A serine on a short helix, with a lysine on one side and greasy side chains on the other, marked the site studied here. It belongs to a peptidase A2 domain-containing protein from unclassified candidate division Zixibacteria, and the binder was a nanobody. All structures and binding outcomes below were predicted by computer, not measured.

Target sequence, possibly a single domain: MPKKLIIPYVSEQSNVFKKIKRPKLKLSIYSKYLKCWISIEDILADTGADISILPKSLGILMVGNYKNGKRYRITGLLPETATNMYLHKLSVRLADRKFKTTFAISNSNDIPPTLGRVGGLDNLDIQYKRGQKIVIHW

Starting nanobody, numbered sequentially rather than by an antibody scheme: QVQLQESGGGLVQPGGSLRLSCIASGRISEIDINGWFRQVPGKERTFVSGIRLKFPSPYYVNSVKGRFTISRDRAKNTVYLQMNSLKPEDTAVYYCAAILDPIFPLYWGQGTQVTVSS

The predicted pose of the binder on its target:
């Protein structure tokens, strides 16, 4: 029987808009460093991101020495905003589904934790409902 | 170089509440994550909750989600763990911890006992 998950968007402040709703997921990640599952409640579901991303502090929480991952340079909207990332394959849980996906761990805390396309969202059938909720089928 | 001091533990009945505090001193500007761990005698310390200090975003082990709330008072360099709906299985020594940028020492407080019993 196919499973279905309905996730209301989360209201947040916006620099350009007074208030905006964003598609945020609750995702559990297995920390290799702490040897436990850690639930993160504000993972951005971002179809515009090729790869999943963790800010530095979450990366440290998940793997400790995150710089021992394969180095990868990710360019932002403007070329001068490029940052170094370090790739780590981590076990994740979305509701009752476990899978492994690669996270790029940033050298900066200025980026939100994100579930991107490759190895992440592309494994799921996702409906974005009029800026109010996402519906995930698997 | 970072000192952590916990307080707020004690004896409480099931269903009760406690608020733990952790005051950080020393080279605290380098702390990325403040967190809480707990330890039952004979077992390893296990993660309970954490918070990013620059951009507060809480994290919880699944067994305490909805019952525990981590928060920060930046002015006092203090992190709190509000523990509601306490259960006997929450009985443990609770430790405050800090992870520093860019090096990964996990600094620990001395611990505070939480006992949930009738």
């Amino acid at each position: 029987m196919p499973k279905k998950l309905i996730i209301p968007y989360v209201s947040e402040q916006s620099n350009v808009f007074k208030k905006i709703k964003r598609p945020k997921l609750k995702l559990s990640i297995y920390s290799k460093y702490l040897k436990c599952w850690i639930s993160i409640e504000d993972i951005l579901a971002d179809t515009g991101a090729d790869i999943s991303i963790l800010p530095k502090s979450l990366g440290i929480l998940m793997v400790g020495n995150y710089k021992n991952g394969k180095r990868y340079r990710i360019t932002g909207l403007l070329p001068e905003t490029a940052t170094n990332m370090y790739l780590h394959k981590l076990s994740v849980r979305l509701a009752d589904r476990k899978f492994k996906t690669t996270f790029a761990i940033s050298n900066s805390n200025d980026i939100p934790p994100t579930l991107g396309r490759v190895g992440g969202l592309d494994n799921l059938d996702i409906q974005y409902k009029r800026g109010q909720k996402i519906v995930i089928h698997w | 170089q970072v000192q952590l001091q916990e307080s707020g533990g004690g004896l409480v009945q099931p269903g009760g509440s406690l608020r733990l505090s952790c005051i950080a001193s020393g080279r605290i500007s380098e702390i990325d994550i403040n967190g809480w761990f707990r330890q039952v005698p004979g077992k390893e310390r296990t993660f309970v909750s954490g918070i990013r200090l620059k951009f507060p975003s809480p994290y919880y082990v699944n067994s305490v989600k909805g019952r525990f709330t981590i928060s920060r008072d930046r002015a006092k360099n203090t992190v709190y763990l509000q523990m509601n709906s306490l259960k006997p299985e929450d009985t443990a020594v609770y430790y405050c911890a800090a992870i520093l940028d860019p090096i990964f020492p996990l600094y620990w407080g001395q611990g505070t006992q939480v006992t949930v019993s009738s």

That serine was target S57, against which binder D32 and I33 initially rested. The nanobody's three variable loops, CDR1 to CDR3, reached the helix and its surroundings, while its framework lay along a target strand around S39.

## Design 1: R52E, P58T, L106F

With R52E and P58T in CDR2 and L106F in CDR3, the design ranked far better than the start. Binder R52 had lain against target P55 and hydrogen-bonded to the backbone of N109; E52 bonded to target S57 instead. The other two positions had lacked steady contacts. Now T58 paired backbone to backbone with target E41, plausibly because threonine has the amide hydrogen that proline lacks, and F106 rested on target Y33 and L61. Binder F55 also reached target I111. No single substitution could take the credit, and all three were kept.

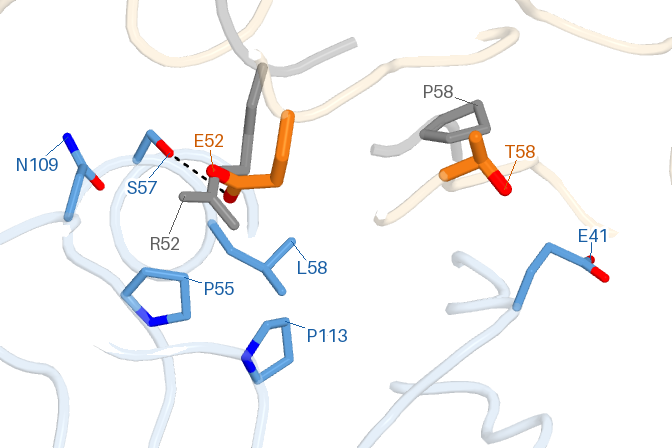
R52E and P58T near target E41, P55, S57 and N109, with old side chains gray, new ones orange and target residues blue. The close-ups each come from a single predicted structure, whose polar contacts are dashed; a bond that most other predictions lack is treated as absent in the text.

## Design 2: I33N

Predicted binding was weaker with I33N in CDR1 than for design 1. The isoleucine had sat against target S57, whereas the asparagine only grazed I60, and the nanobody docked differently. In this background, the isoleucine may have helped hold the pose.

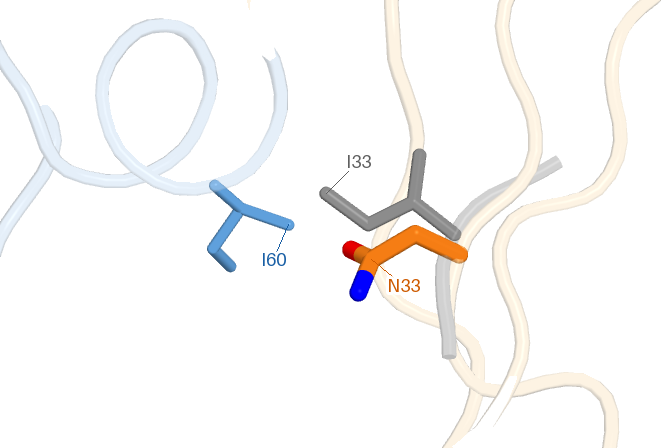
I33N near target I60, with the old binder laid onto the new pose.

## Design 3: E52T, I99S, D101V

Combining E52T in CDR2 with I99S and D101V in CDR3 scored below design 1. Binder E52's hydrogen bond to target S57 disappeared, as did the light touches of I99 and D101 on the helix. None of the replacements found a steady partner, perhaps partly because threonine and serine had less reach.

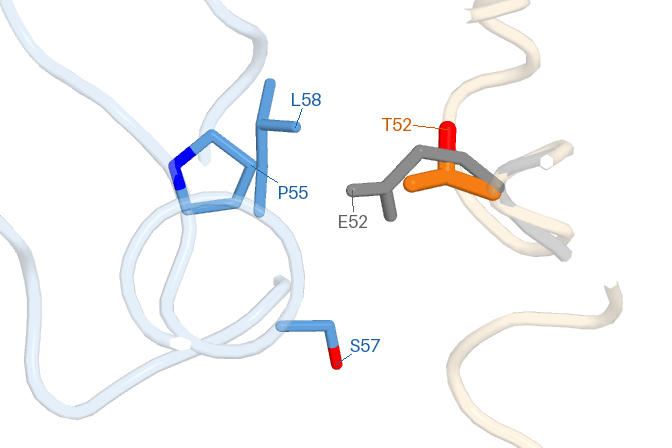
E52T near target P55, S57 and L58.

## Design 4: P102D

P102D in CDR3 left the ranking essentially unchanged. The proline had made no lasting contact, and the aspartate merely brushed target I60, which offers a charge nothing to pair with. Design 1 remained the best design so far.

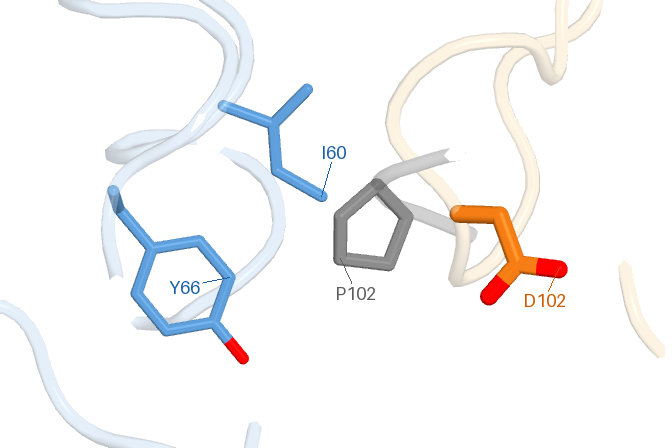
P102D near target I60 and Y66.

## Design 5: E52Y, F55V

The CDR2 pair E52Y and F55V ranked worse than design 1. Binder Y52 lay against target S57 and bonded to its backbone, replacing the glutamate's hydrogen bond. However, F55 had covered the target loop at D110, I111 and P112, and the smaller valine had no steady contact. The pose changed too. Losing that ring was a plausible cause, though the tyrosine's effect could not be separated.

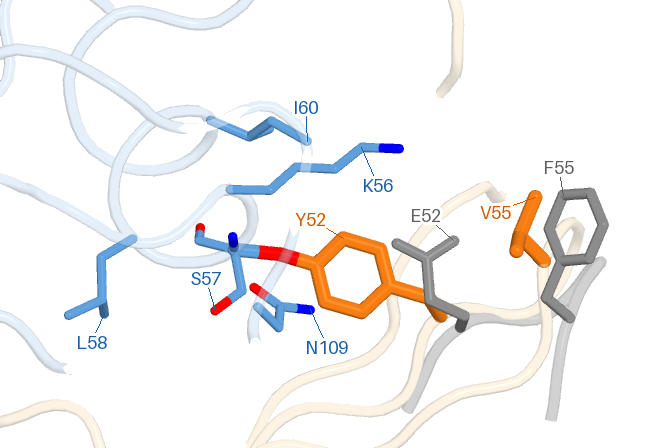
E52Y and F55V near target K56, S57, L58, I60 and N109, with the old binder laid onto the new pose.

## Design 6: K54R, F55L, F106V

K54R and F55L in CDR2, together with F106V in CDR3, scored far below design 1. Previously, binder K54 had formed a salt bridge with target D110, F55 had covered the same loop, and F106 had met target Y33 and L61. The variant could not be placed reliably, so its contacts were unknown. Removing aromatic rings from both patches may have cost too much nonpolar contact.

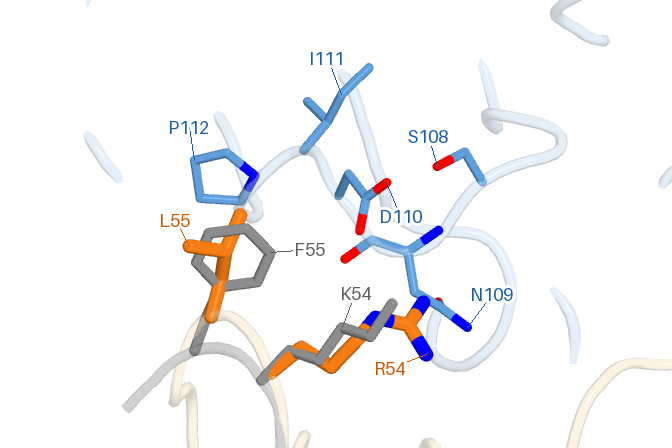
F55L and K54R near target S108 to P112, with the variant laid onto the earlier design's pose.

## Design 7: S57N, Y59K, D101E

S57N and Y59K in CDR2, plus D101E in CDR3, weakened predicted binding relative to design 1. Binder Y59 had nestled against target I40 and L58, a greasy surface poorly suited to a charge. In a different pose, K59 only skimmed target N109, and N57 traded faint contact with D42 and P113 for faint contact with D110. Binder E101 did form a salt bridge with target K56, where D101 had just brushed I60, but this evidently did not compensate.

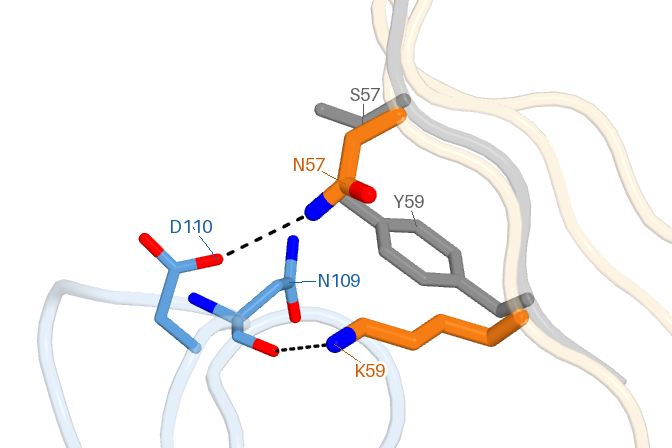
Y59K and S57N near target N109 and D110, with the old binder laid onto the new pose.

## Design 8: S57K

On its own, S57K in the binder's CDR2 ranked worse than design 1. The serine had scarcely reached target D42 and P113; the lysine formed a salt bridge with D42, and framework K65 gained one with E41. Meanwhile, binder F55 left target I111 and P112, and Y60 lost its packing on E41. Charge pairs must give up surrounding water to form, and these apparently did not repay the lost packing.

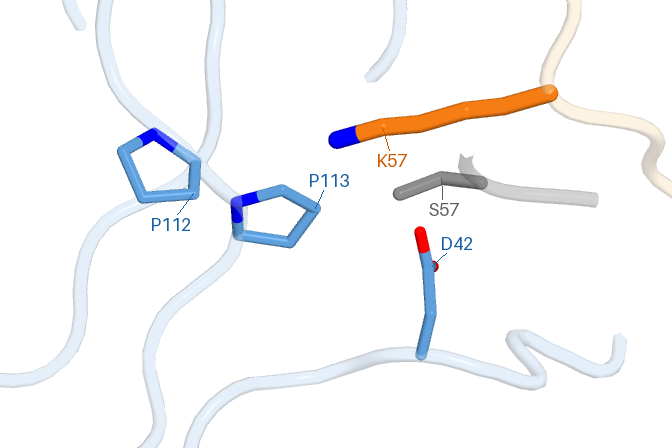
Binder S57K near target D42, P112 and P113.

## Design 9: P56H, D101R

The design carrying P56H in CDR2 and D101R in CDR3 scored below design 1. Light contacts from binder P56 to target D42 and from D101 to I60 vanished, and F55 slipped off target P112. The proline may have braced its neighbour's ring, while arginine may have been unwelcome near the positive target K56.

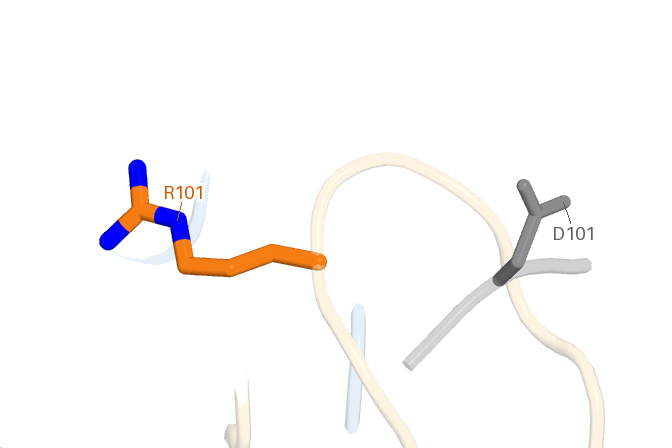
D101R, with the old binder laid onto the new pose and no target residue close enough to draw.

## Design 10: D32S, E52F

Predicted binding grew stronger than design 1's with D32S in CDR1 and E52F in CDR2. Binder D32 had formed a salt bridge with target K56 and contacted S57 and N109; S32 simply hydrogen-bonded to S57. Binder F52 gave up the glutamate's bond to that serine and settled against target P55, N109 and P113. Aromatic rings stack well on prolines, which may explain the gain, although the substitutions were not separated. Both were carried forward.

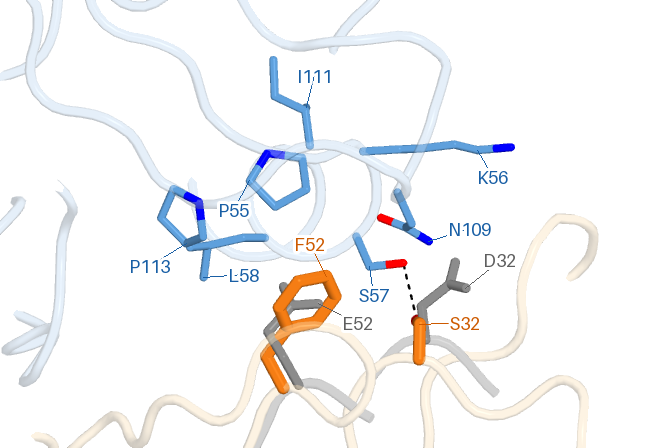
E52F and D32S near target P55, K56, S57, N109 and P113.

## Design 11: I33A, F55R, P102E

I33A, F55R and P102E, one in each CDR, ranked far worse than design 10. Binder I33 had leaned on target S57 and L58, F55 on D110 to P112, and P102 lightly on K56. No replacement held a steady contact, even though the new charges had potential partners in D110 and K56. Binder F52 also left target P55, and K54 lost its salt bridge, suggesting a wider loosening of CDR2.

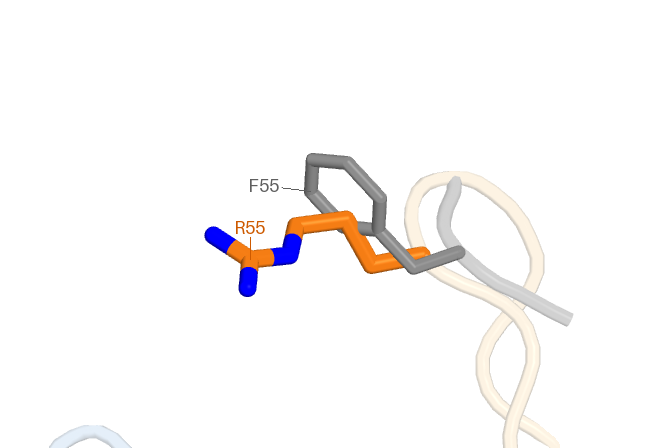
F55R, with the old binder laid onto the new pose and no target residue close enough to draw.

## Design 12: I33N

Made this time in design 10, I33N in CDR1 scored above its parent and was kept. The asparagine exchanged packing on target S57 and L58 for a hydrogen bond to S57, taking over from binder S32, and Y59 gained contact with target L61. The same substitution had hurt in design 2. The backgrounds differed only at binder positions 32 and 52, so perhaps F52 now steadied the pose, or removing E52 freed the target serine for a new partner.

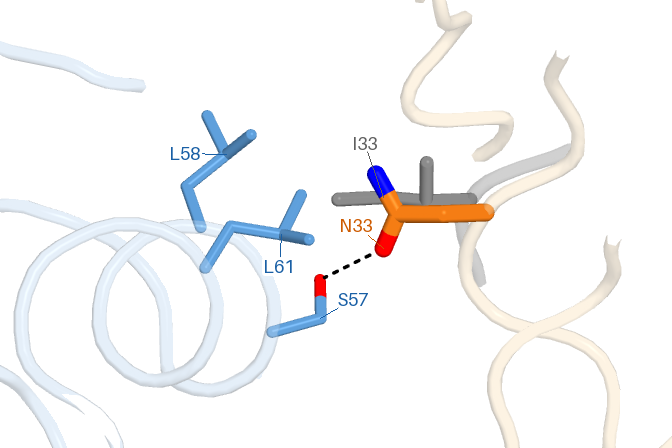
I33N near target S57, L58 and L61.

## Design 13: Y59F

Y59F in CDR2 gave weaker predicted binding than design 12. Both rings lay against target I38, I40, L58 and L61, so the contacts did not explain the difference. The only chemical change was loss of the hydroxyl.

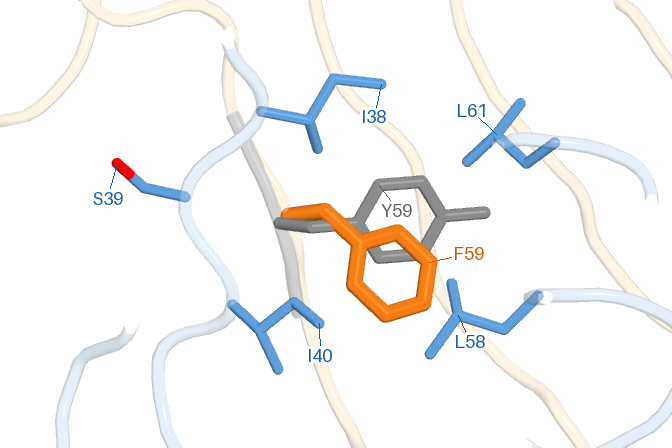
Y59F near target I38, S39, I40, L58 and L61.

## Design 14: S57I, F104I, P105S

S57I in CDR2, with F104I and P105S in CDR3, ranked better than design 12. Binder I57 sat against target P113, which the serine had hardly reached. Binder I104 contacted target K56 and I60, whereas F104 had met Y33 and I60, and position 105 had no steady contact either way. Binder F106 gained target I60, while F55 lost D110 and N62 lost a hydrogen bond to S39. Closer nonpolar packing may have outweighed those losses, and the trio was retained together.

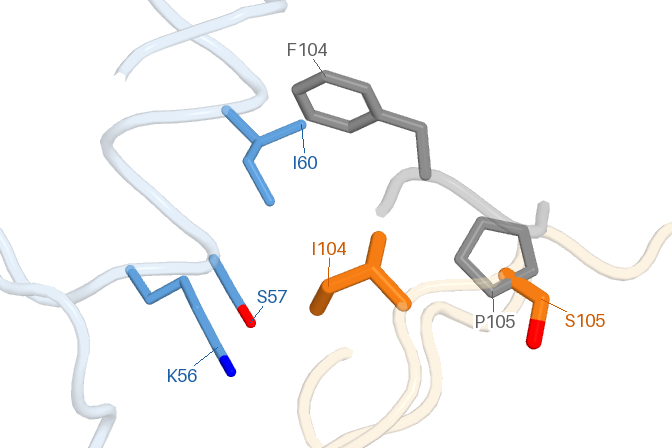
F104I and P105S near target K56, S57 and I60, with the old binder laid onto the new pose.

## Design 15: N33F, Y59R, F106L

With N33F, Y59R and F106L spread across the three CDRs, predicted binding was far weaker than for design 14. Binder F33 touched target L61 instead of bonding to S57, and L106 met L34 instead of I60. Binder R59 abandoned the tyrosine's greasy patch for a salt bridge with target D42. The pose shifted, taking F52 off target P55 and N109. As in design 8, a new charge pair seemed a poor exchange for packing.

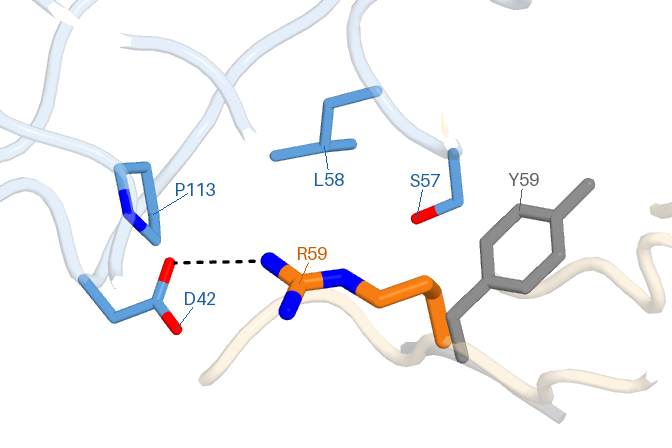
Y59R near target D42, S57, L58 and P113, with the old binder laid onto the new pose.

## Design 16: S32G, I57G, D101E

S32G, I57G and D101E, again one per CDR, scored below design 14. In that parent, binder S32 had regained its hydrogen bond to target S57, and I57 rested on P113; the glycines lost both interactions. Binder E101 preserved the aspartate's salt bridge to target K56 and hydrogen bond to N109. The glycines, which also make loops more flexible, were therefore the likelier cause.

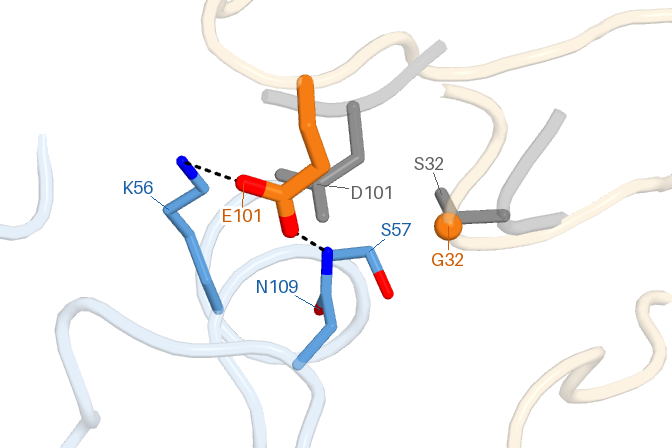
D101E and S32G near target K56, S57 and N109.

## What this target wants

Design 14 was the best overall and ranked far better than the start, with a confidently predicted interface. It carried D32S, I33N, R52F, S57I, P58T, F104I, P105S and L106F.

Final sequence: QVQLQESGGGLVQPGGSLRLSCIASGRISEISNNGWFRQVPGKERTFVSGIFLKFPITYYVNSVKGRFTISRDRAKNTVYLQMNSLKPEDTAVYYCAAILDPIISFYWGQGTQVTVSS

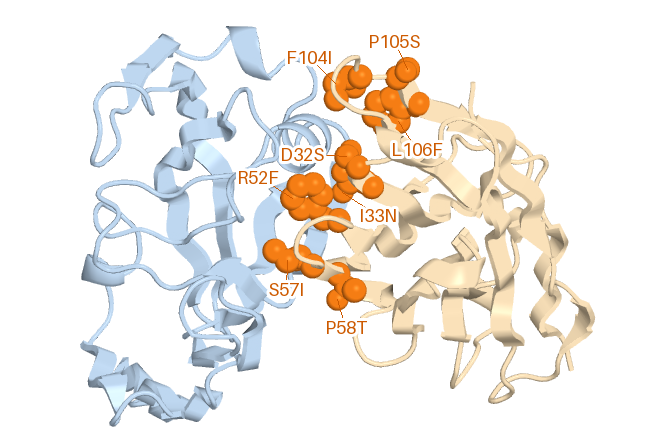
The final complex, with the target pale blue, the binder pale orange and side chains that differ from the start as orange spheres.

The predictions favor a nonpolar core in CDR2: F52 against target P55, F55 against I111 and P112, I57 against P113, and Y59 over I38, I40, L58 and L61. Tyrosine was preferred to phenylalanine at that last position. In CDR3, the hydrophobic I99, I104 and F106 covered target I60 and L61, while framework F37 and F47 met L34.

Around this core, the favored design placed small hydrogen-bonding side chains at binder 32 and 33 for target S57, though N33 helped only once S32 and F52 were present. It had a positive charge at 54 for target D110 and an acid at 101 for K56. Binder T58, Y60 and N62 paired their backbones with target E41, S39 and W37, which argues against proline at 58.

The predictions disfavor giving up packing for a salt bridge to target D42. Every design that replaced binder F55 or Y59 also ranked worse, although most carried other substitutions, so those rings are best left in place.